The target is thiamine biosynthesis protein ThiS.

Target sequence: MIDLIVNGKPRQAGDNTSLEAYLMTIDVDLKFVAVGYNGEVIQKQNFSKIKLSDGDLLEIVRPVGGGLDLICHQILN

Starting nanobody, numbered sequentially along its chain: QLQLVESGGGLVQAGGSMRLSCAASRNANFIYVGWHRQAPGKQRELVAKIFEDGPSYADSVKGRFTISRDNTKNTVYLQMNSLKVEDTAVYYCAASDAPLRKRYWGQGTQVTVSS

Computed backbone of the complex, before any changes:
């Protein structure tokens, strides 16, 4: 198991978990999610290319309503 | 910009001790600090961390290594005792700053354990 910080809160994932695999374990729509990874925004085609490490920071942002909410830097669980 | 600088590595005989230091260039309240290592031809692995409820360790180093931090000096330490040849690696310090949403790595310090 590895420790992550997701939206400021401690979370865990299995060893050798990709960012894409992690996102699939939580209730998000991969088409519309925005992800910060250690301070960098990750494009959706790159989700499977990132292997999570112990101590990684994830900022997971999903739409709350219309498209403008993706720009508001709003953090949803 | 914040930098992490490792020091204290070098050559040591098996059974010996060594202390690594990781100094941050400015004061920061890191939610996570840790040491990782990478031996030649192997993937980087966690060695020790301080997160949530305090320090924890990889099984391979439990009882031999101790992680600590001194917030007045913005420094994280790794005390390594009873060193083995298999501890030979480049050791990297890492820190995660949740408010700034950034993770930092040092450049690494070589530890070589000879028999």
């Amino acid at each position: 198991m590895i420790d992550l910080i997701v939206n400021g809160k401690p979370r865990q994932a299995g060893d050798n978990t990709s960012l894409e695999a992690y996102l699939m374990t939580i209730d998000v729509d991969l088409k519309f999610v925005a992800v910060g990874y250690n301070g960098e925004v990750i494009q959706k085609q790159n989700f499977s290319k990132i292997k999570l490490s112990d101590g990684d920071l994830l900022e997971i942002v999903r739409p709350v309503g219309g498209g403008l909410d993706l720009i508001c830097h709003q953090i949803l669980n | 910009q914040l930098q992490l600088v490792e020091s204290g590595g070098g050559l040591v005989q098996a059974g010996g001790s060594m202390r690594l230091s990781c100094a941050a260039s400015r004061n920061a309240n890191f939610i996570y600090v840790g040491w990782h290592r990478q031996a030649p031809g192997k993937q980087r692995e966690l060695v020790a961390k301080i997160f949530e409820d305090g320090p924890s360790y990889a099984d391979s180093v439990k009882g031999r290594f101790t992680i600590s931090r001194d917030n007045t000096k913005n420094t994280v330490y790794l005390q390594m005792n009873s060193l083995k040849v298999e501890d030979t690696a480049v050791y990297y310090c890492a820190a995660s700053d949740a408010p700034l949403r950034k993770r930092y790595w040092g450049q690494g310090t070589q530890v070589t354990v000879s028999s």

All structures and outcomes here are computed predictions; none comes from measurement.

## Mutant 1

Would S96N+K102E help or hurt the interaction with the target?

Prediction: Hurt. In the binder's CDR3 loop, Ser96 hydrogen-bonds to the backbone of target Gly55 and rests against target Leu57. Asn96 keeps the bond but leans on target Ile5 instead. Binder Lys102 only grazes target Asn38 and Leu57, and Glu102 grazes just the latter.

Elsewhere, binder Ile31 loses contact with target Ile5, and binder Tyr32 and Arg101 lose their hydrogen bonds to the target backbone at Asp54 and Gly39. The larger asparagine may shift the binder, or the glutamate may suit this acidic surface poorly. The starting design remains the baseline.

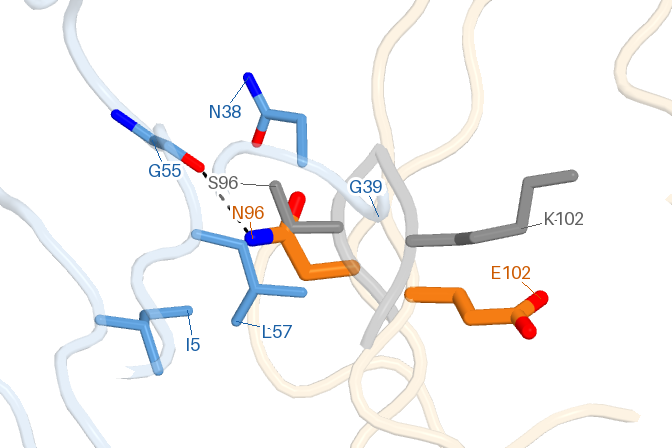
S96N+K102E near target Ile5, Asn38, Gly55 and Leu57, with old side chains gray, new ones orange and target residues blue. Throughout, dashed lines are the polar contacts of just the one model drawn; the text counts only contacts that most of the models share.

## Mutant 2

Is S96F+D97M worth making in the binder?

Prediction: Probably not; binding is expected to fall sharply. In the baseline, binder Ser96 sits against target Gly55 and Leu57, while its neighbour Asp97 only brushes that leucine. The mutant cannot be placed reliably on the target, so its contacts are unknown. Phenylalanine lacks serine's hydroxyl and may be too bulky here, though the methionine could also contribute.

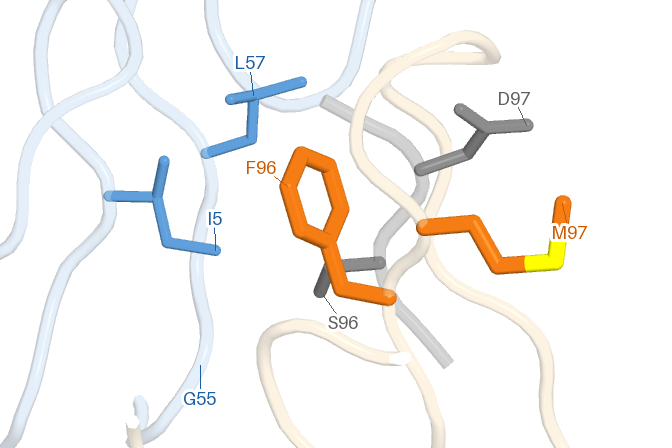
S96F+D97M beside target Ile5, Gly55 and Leu57.

## Mutant 3

Does R103S impair binding to the target?

Prediction: Yes, severely. Arg103 in the binder's CDR3 forms a salt bridge with target Asp56, hydrogen-bonds to the backbone of target Asp54, and lies against target Asn38 and Gly55. With serine, no dependable binding arrangement emerges. This lone replacement suggests that the arginine is an anchor, with a reach and positive charge that serine cannot supply.

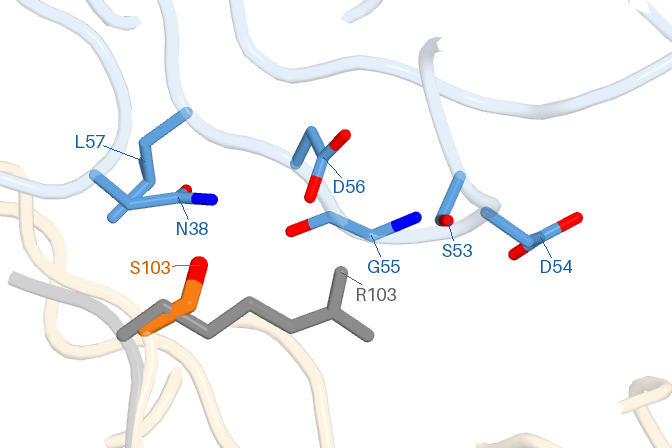
R103S laid onto the baseline pose, with target Asn38, Asp54, Gly55 and Asp56.

## Mutant 4

Would P99R help or hurt the interaction?

Prediction: Help. Neither proline nor arginine at this CDR3 position makes a lasting contact with the target, so the contacts do not explain the gain. Removing proline may relax the loop, or extra positive charge may complement the acidic site from a distance. P99R joins the baseline.

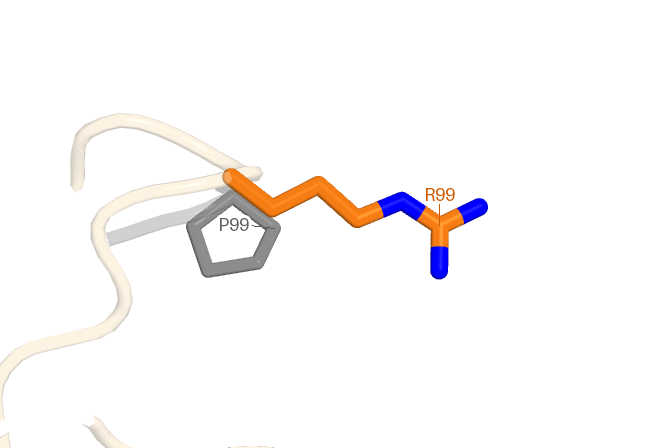
P99R, with no target residue near enough to be drawn.

## Mutant 5

Consider F51Y+R101G for the binder. Is it worth it?

Prediction: Probably not; binding is expected to fall. Phe51 in the binder's CDR2 lies against target Asp3, Ile5 and Pro10, as does Tyr51. In CDR3, Gly101 keeps Arg101's backbone-to-backbone hydrogen bond with target Gly39 but has no side chain to rest on target Glu59. That loss, or a floppier loop, may account for the decline, although the tyrosine's effect cannot be separated. Neither replacement is kept.

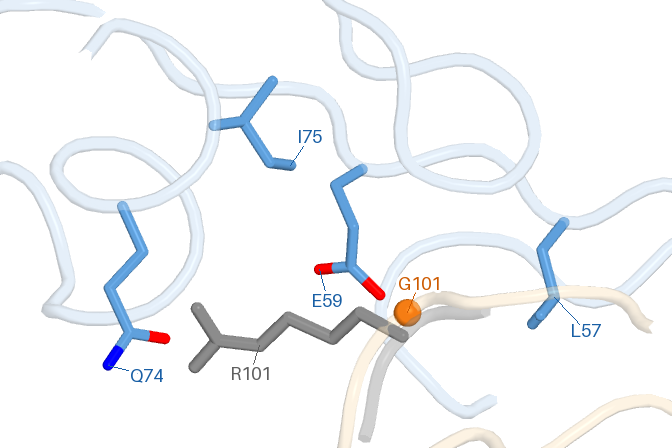
R101G near target Leu57 and Glu59.

## Mutant 6

Does K49Y+R101L impair binding?

Prediction: Yes, greatly. Lys49 in the binder's CDR2 forms salt bridges with target Asp3 and Asp54, while binder Arg101 meets target Gly39 and Glu59. The mutant's position on the target is uncertain. Both replacements remove positive charge, and a neutral ring between aspartates is a plausible liability, but this pair alone cannot assign the blame.

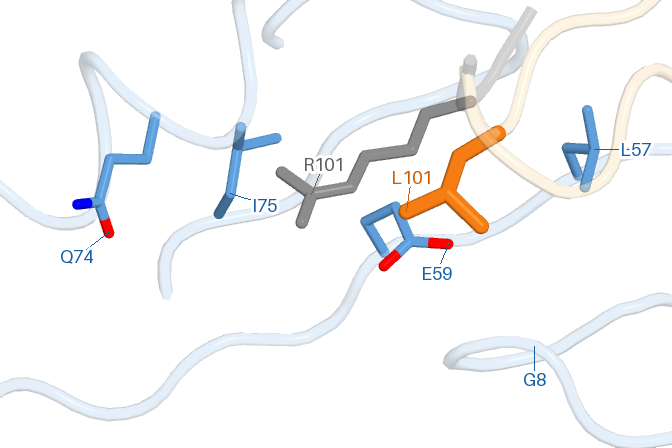
R101L superimposed on the baseline pose, near target Gly8, Leu57 and Glu59.

## Mutant 7

Would A98S+K102R help or hurt?

Prediction: Neither, really. Binder residue 98 only skims target Ile5, Gly8 and Leu57, whether alanine or serine. Binder Arg102 retains lysine's charge and its faint contacts with target Asn38 and Leu57, though not Gly39. Binder Ser96 also loses its packing against target Leu57, with no evident net cost. These mild replacements seem too peripheral to matter, and the baseline stands.

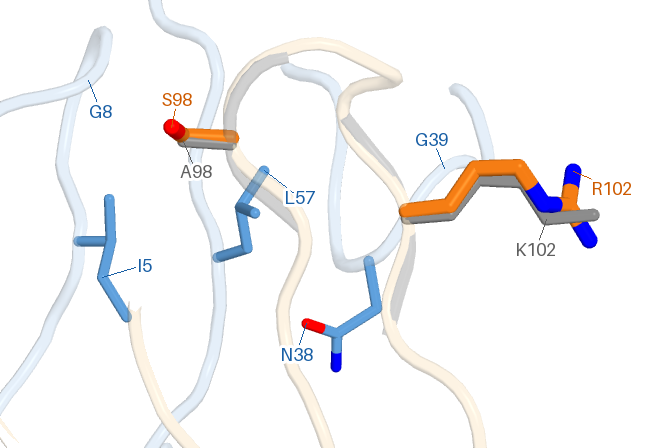
A98S+K102R with target Ile5, Gly8, Asn38, Gly39 and Leu57.

## Mutant 8

Is Y32W worth making?

Prediction: Probably, yes; a gain in binding is expected. Tyr32 in the binder's CDR1 hydrogen-bonds to target Asp54 and covers the target loop at Asp54 and Gly55. Trp32 makes the same contacts, so no new partner explains the gain. Its broader ring may fit the loop more fully while still offering a hydrogen-bond donor. The baseline now carries Y32W+P99R.

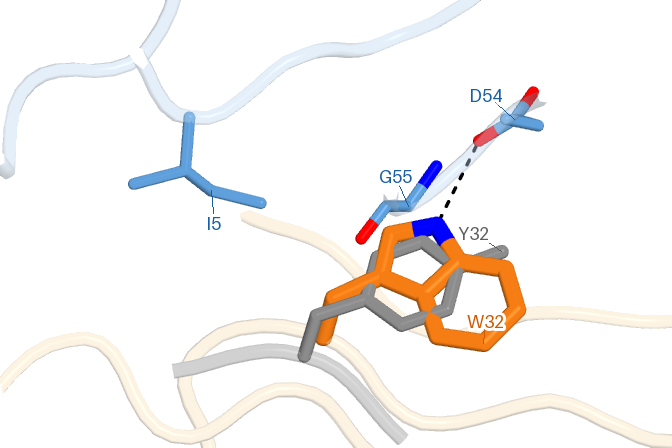
Y32W beside target Ile5, Asp54 and Gly55.

## Mutant 9

Does S96T impair binding to the target?

Prediction: Yes, and by a wide margin. Binder Thr96 keeps serine's hydrogen bond to target Gly55 and its contact with target Leu57, and also reaches target Ile5. Binder Arg103 gains a hydrogen bond to the Gly55 backbone, but binder Arg101 loses its backbone bond to target Gly39.

That bond also disappears in the mutant containing Asn96. A reasonable inference is that position 96 is so tight that even an added methyl group displaces CDR3. New contacts need not mean a better fit, and serine stays.

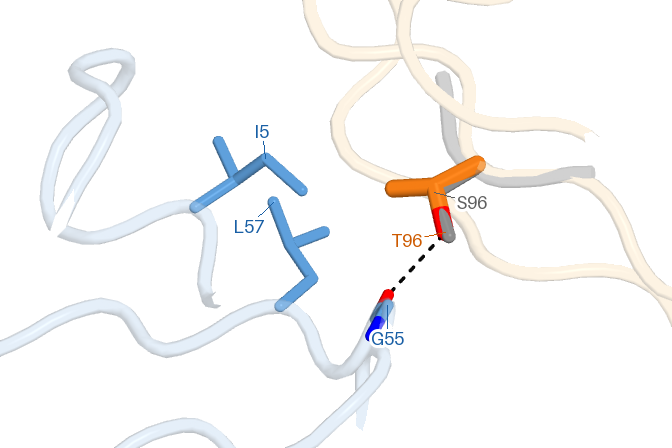
S96T among target Ile5, Gly55 and Leu57.

## Mutant 10

Would K49T+R101K help or hurt the interaction?

Prediction: Hurt, badly. In the baseline, binder Lys49 pairs with target Asp3 and Asp54, and binder Arg101 forms a salt bridge with target Glu59. The mutant yields no trustworthy complex. Lysine preserves the charge at 101, whereas threonine at 49 is short and neutral. As in mutant 6, suspicion falls on losing Lys49, although neither mutant isolates it.

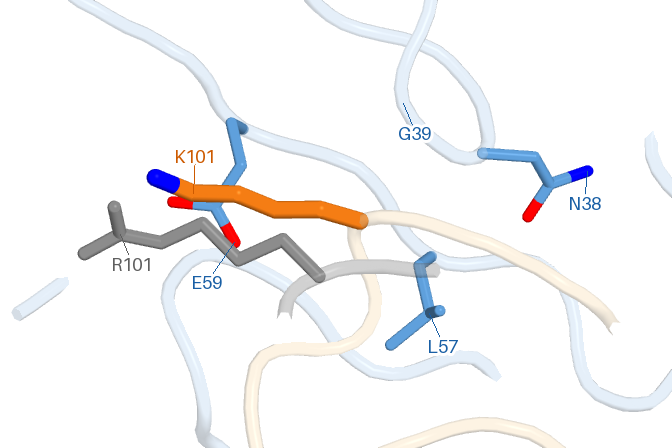
R101K placed on the baseline pose, with target Asn38, Gly39, Leu57 and Glu59.

## Mutant 11

Consider S96R+R103Q. Is it worthwhile?

Prediction: Probably not; a steep fall in binding is expected. Binder Ser96 and Arg103 normally grip the target loop from Asp54 to Leu57, and the mutant finds no convincing fit. Glutamine cannot form the salt bridge to target Asp56, and arginine probably crowds position 96. The net charge is unchanged, which suggests that placement and size matter beyond charge alone.

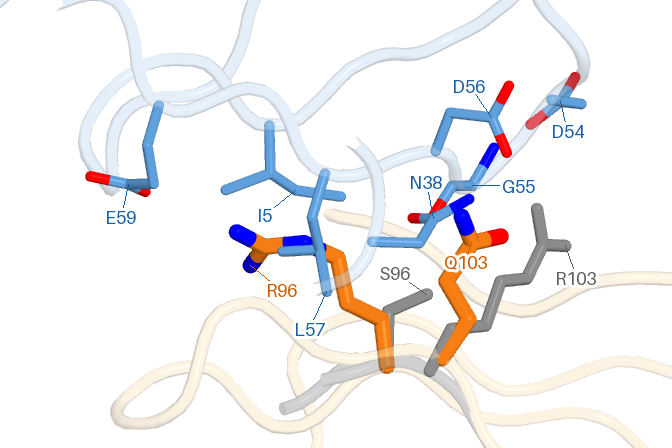
S96R+R103Q overlaid on the baseline pose, near target Asp54, Gly55, Asp56 and Leu57.

## Mutant 12

Does F51V+D97W impair binding?

Prediction: Yes, severely. Binder Phe51 spans target Asp3, Ile5 and Pro10, but Val51 reaches only Pro10. Binder Trp97, like the aspartate before it, hardly meets target Leu57. New contacts from binder Ile31 to target Pro10 and binder Trp32 to target Ile5 do not compensate. Valine is probably too small to cover these target strands, though the bulky Trp97 may also disturb CDR3.

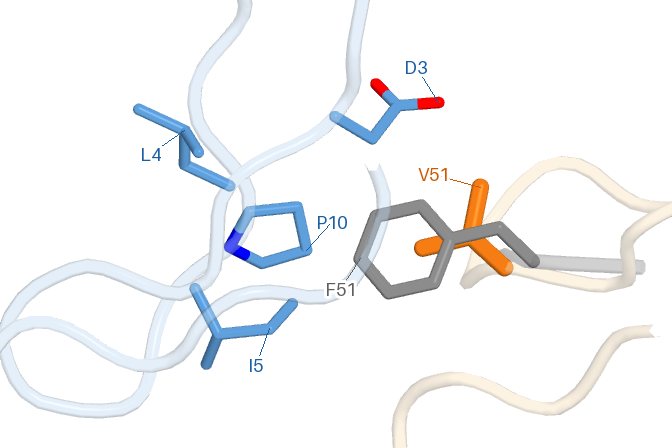
F51V facing target Asp3, Leu4, Ile5 and Pro10.

## Mutant 13

Would K102R alone help or hurt?

Prediction: Neither, really. Binder Lys102 just brushes target Leu57 in this baseline, and arginine adds only a glancing contact with target Asn38. In agreement with mutant 7, either long, positive side chain appears acceptable at this edge of the interface. The baseline keeps lysine.

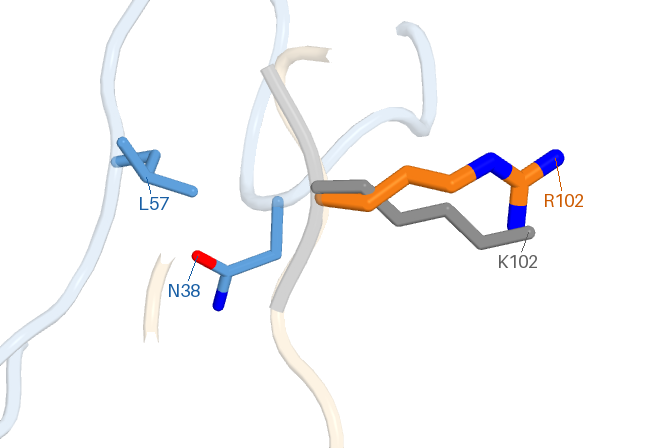
K102R near target Asn38 and Leu57.

## Mutant 14

Is S96K+R103F worth making in the binder?

Prediction: Probably not; binding is expected to be far weaker. No reliable complex is available to show new contacts. Phenylalanine offers bulk, but its ring cannot reproduce binder Arg103's polar links to target Asp54 and Asp56. Lysine is probably too long for the space binder Ser96 occupies beside target Gly55. Either replacement could be enough.

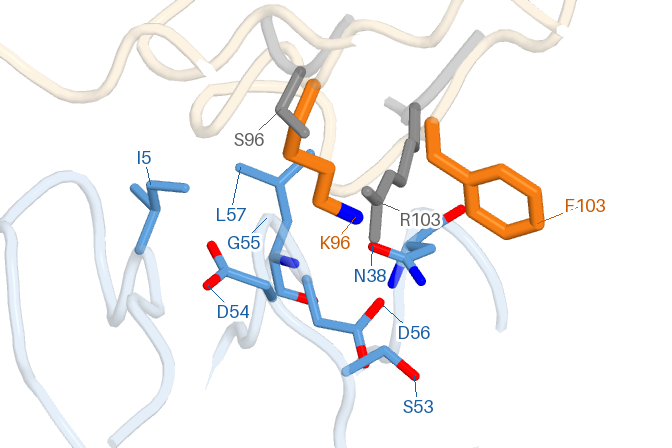
S96K+R103F laid onto the baseline pose, with target Ile5, Asn38 and Ser53 through Leu57.

## Mutant 15

Does L100T+R101L impair binding to the target?

Prediction: No, it improves binding. Binder Leu101 gives up arginine's salt bridge with target Glu59, yet still lies against that residue and keeps the backbone hydrogen bond to target Gly39. Binder residue 100 has no persistent target contact as either leucine or threonine.

The salt bridge thus appears dispensable, perhaps because leucine supplies packing that glycine cannot. This also points more firmly to K49Y as the trouble in mutant 6. The gain cannot be credited to either replacement alone, and both enter the baseline.

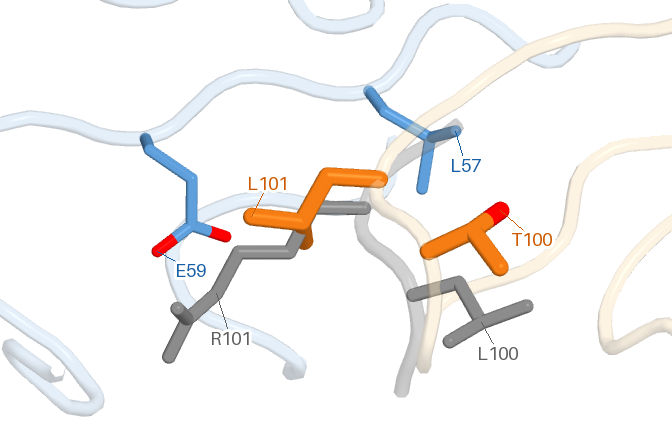
L100T+R101L with target Leu57 and Glu59.

## Mutant 16

Would R103S help or hurt on this baseline?

Prediction: Hurt, greatly. Binder Arg103 here hydrogen-bonds to the target backbone at both Asp54 and Gly55, rests against target Asn38 and pairs with target Asp56. With serine, the binder again cannot be positioned with confidence. The gains elsewhere apparently do not relieve its dependence on this arginine.

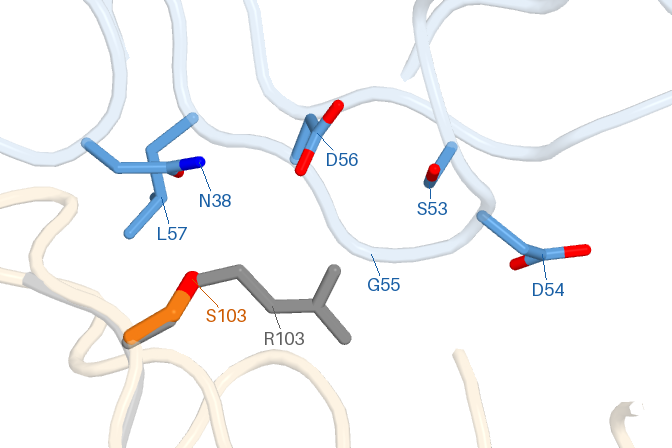
R103S superimposed on the baseline pose, beside target Asn38, Asp54, Gly55 and Asp56.

## Mutant 17

Consider K102Y+R103S. Is it worth it?

Prediction: Probably not; a large loss of binding is expected. Binder Lys102 has only light contact with target Asn38 and Leu57, while binder Arg103 holds the target loop around Asp56. The mutant has no credible bound arrangement. R103S alone suffices for such a loss, and the neighbouring tyrosine provides no rescue.

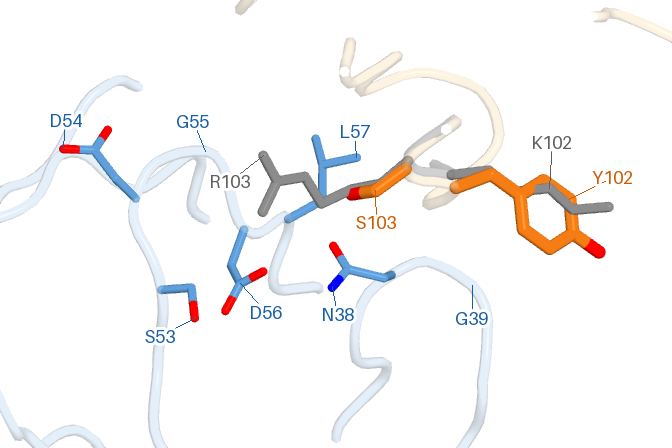
K102Y+R103S placed on the baseline pose, near target Asn38, Gly39 and Ser53 through Leu57.

## What the predictions favor

The best design carries Y32W+P99R+L100T+R101L. Its interface is modelled with confidence, and it is predicted to bind far better than the starting nanobody.

Final sequence: QLQLVESGGGLVQAGGSMRLSCAASRNANFIWVGWHRQAPGKQRELVAKIFEDGPSYADSVKGRFTISRDNTKNTVYLQMNSLKVEDTAVYYCAASDARTLKRYWGQGTQVTVSS

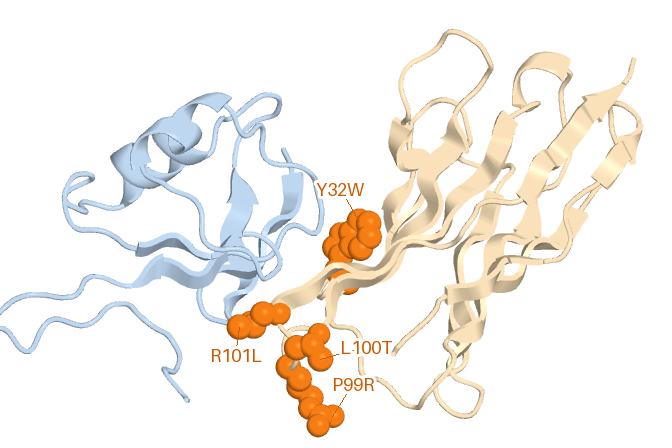
The whole final complex, with the target pale blue, the binder pale orange and side chains that differ from the start as orange spheres.

The predictions favor a binder that meets the target's aspartates with well-placed positive charges. The clearest case is binder Arg103 at target Asp56. Binder Lys49, between target Asp3 and Asp54, also appears important, though the evidence comes from paired replacements. Binder position 96 is best left as a small serine bonded to the backbone of target Gly55.

Aromatic rings are favored alongside these polar contacts: binder Trp32 over target Asp54 and Gly55, and probably binder Phe51 across target Asp3, Ile5 and Pro10. Binder position 101 seems to need its backbone bond to target Gly39 and a side chain that reaches target Glu59, which can be an uncharged leucine. Binder Arg99 and Thr100 accompany predicted gains without steady contacts, and position 102 accepts lysine or arginine.

The changes to avoid in the binder are replacing Arg103 and enlarging Ser96, even to threonine. With less certainty, the predictions also argue against removing the charge at 49, shrinking the side chain at 51 or putting glycine at 101.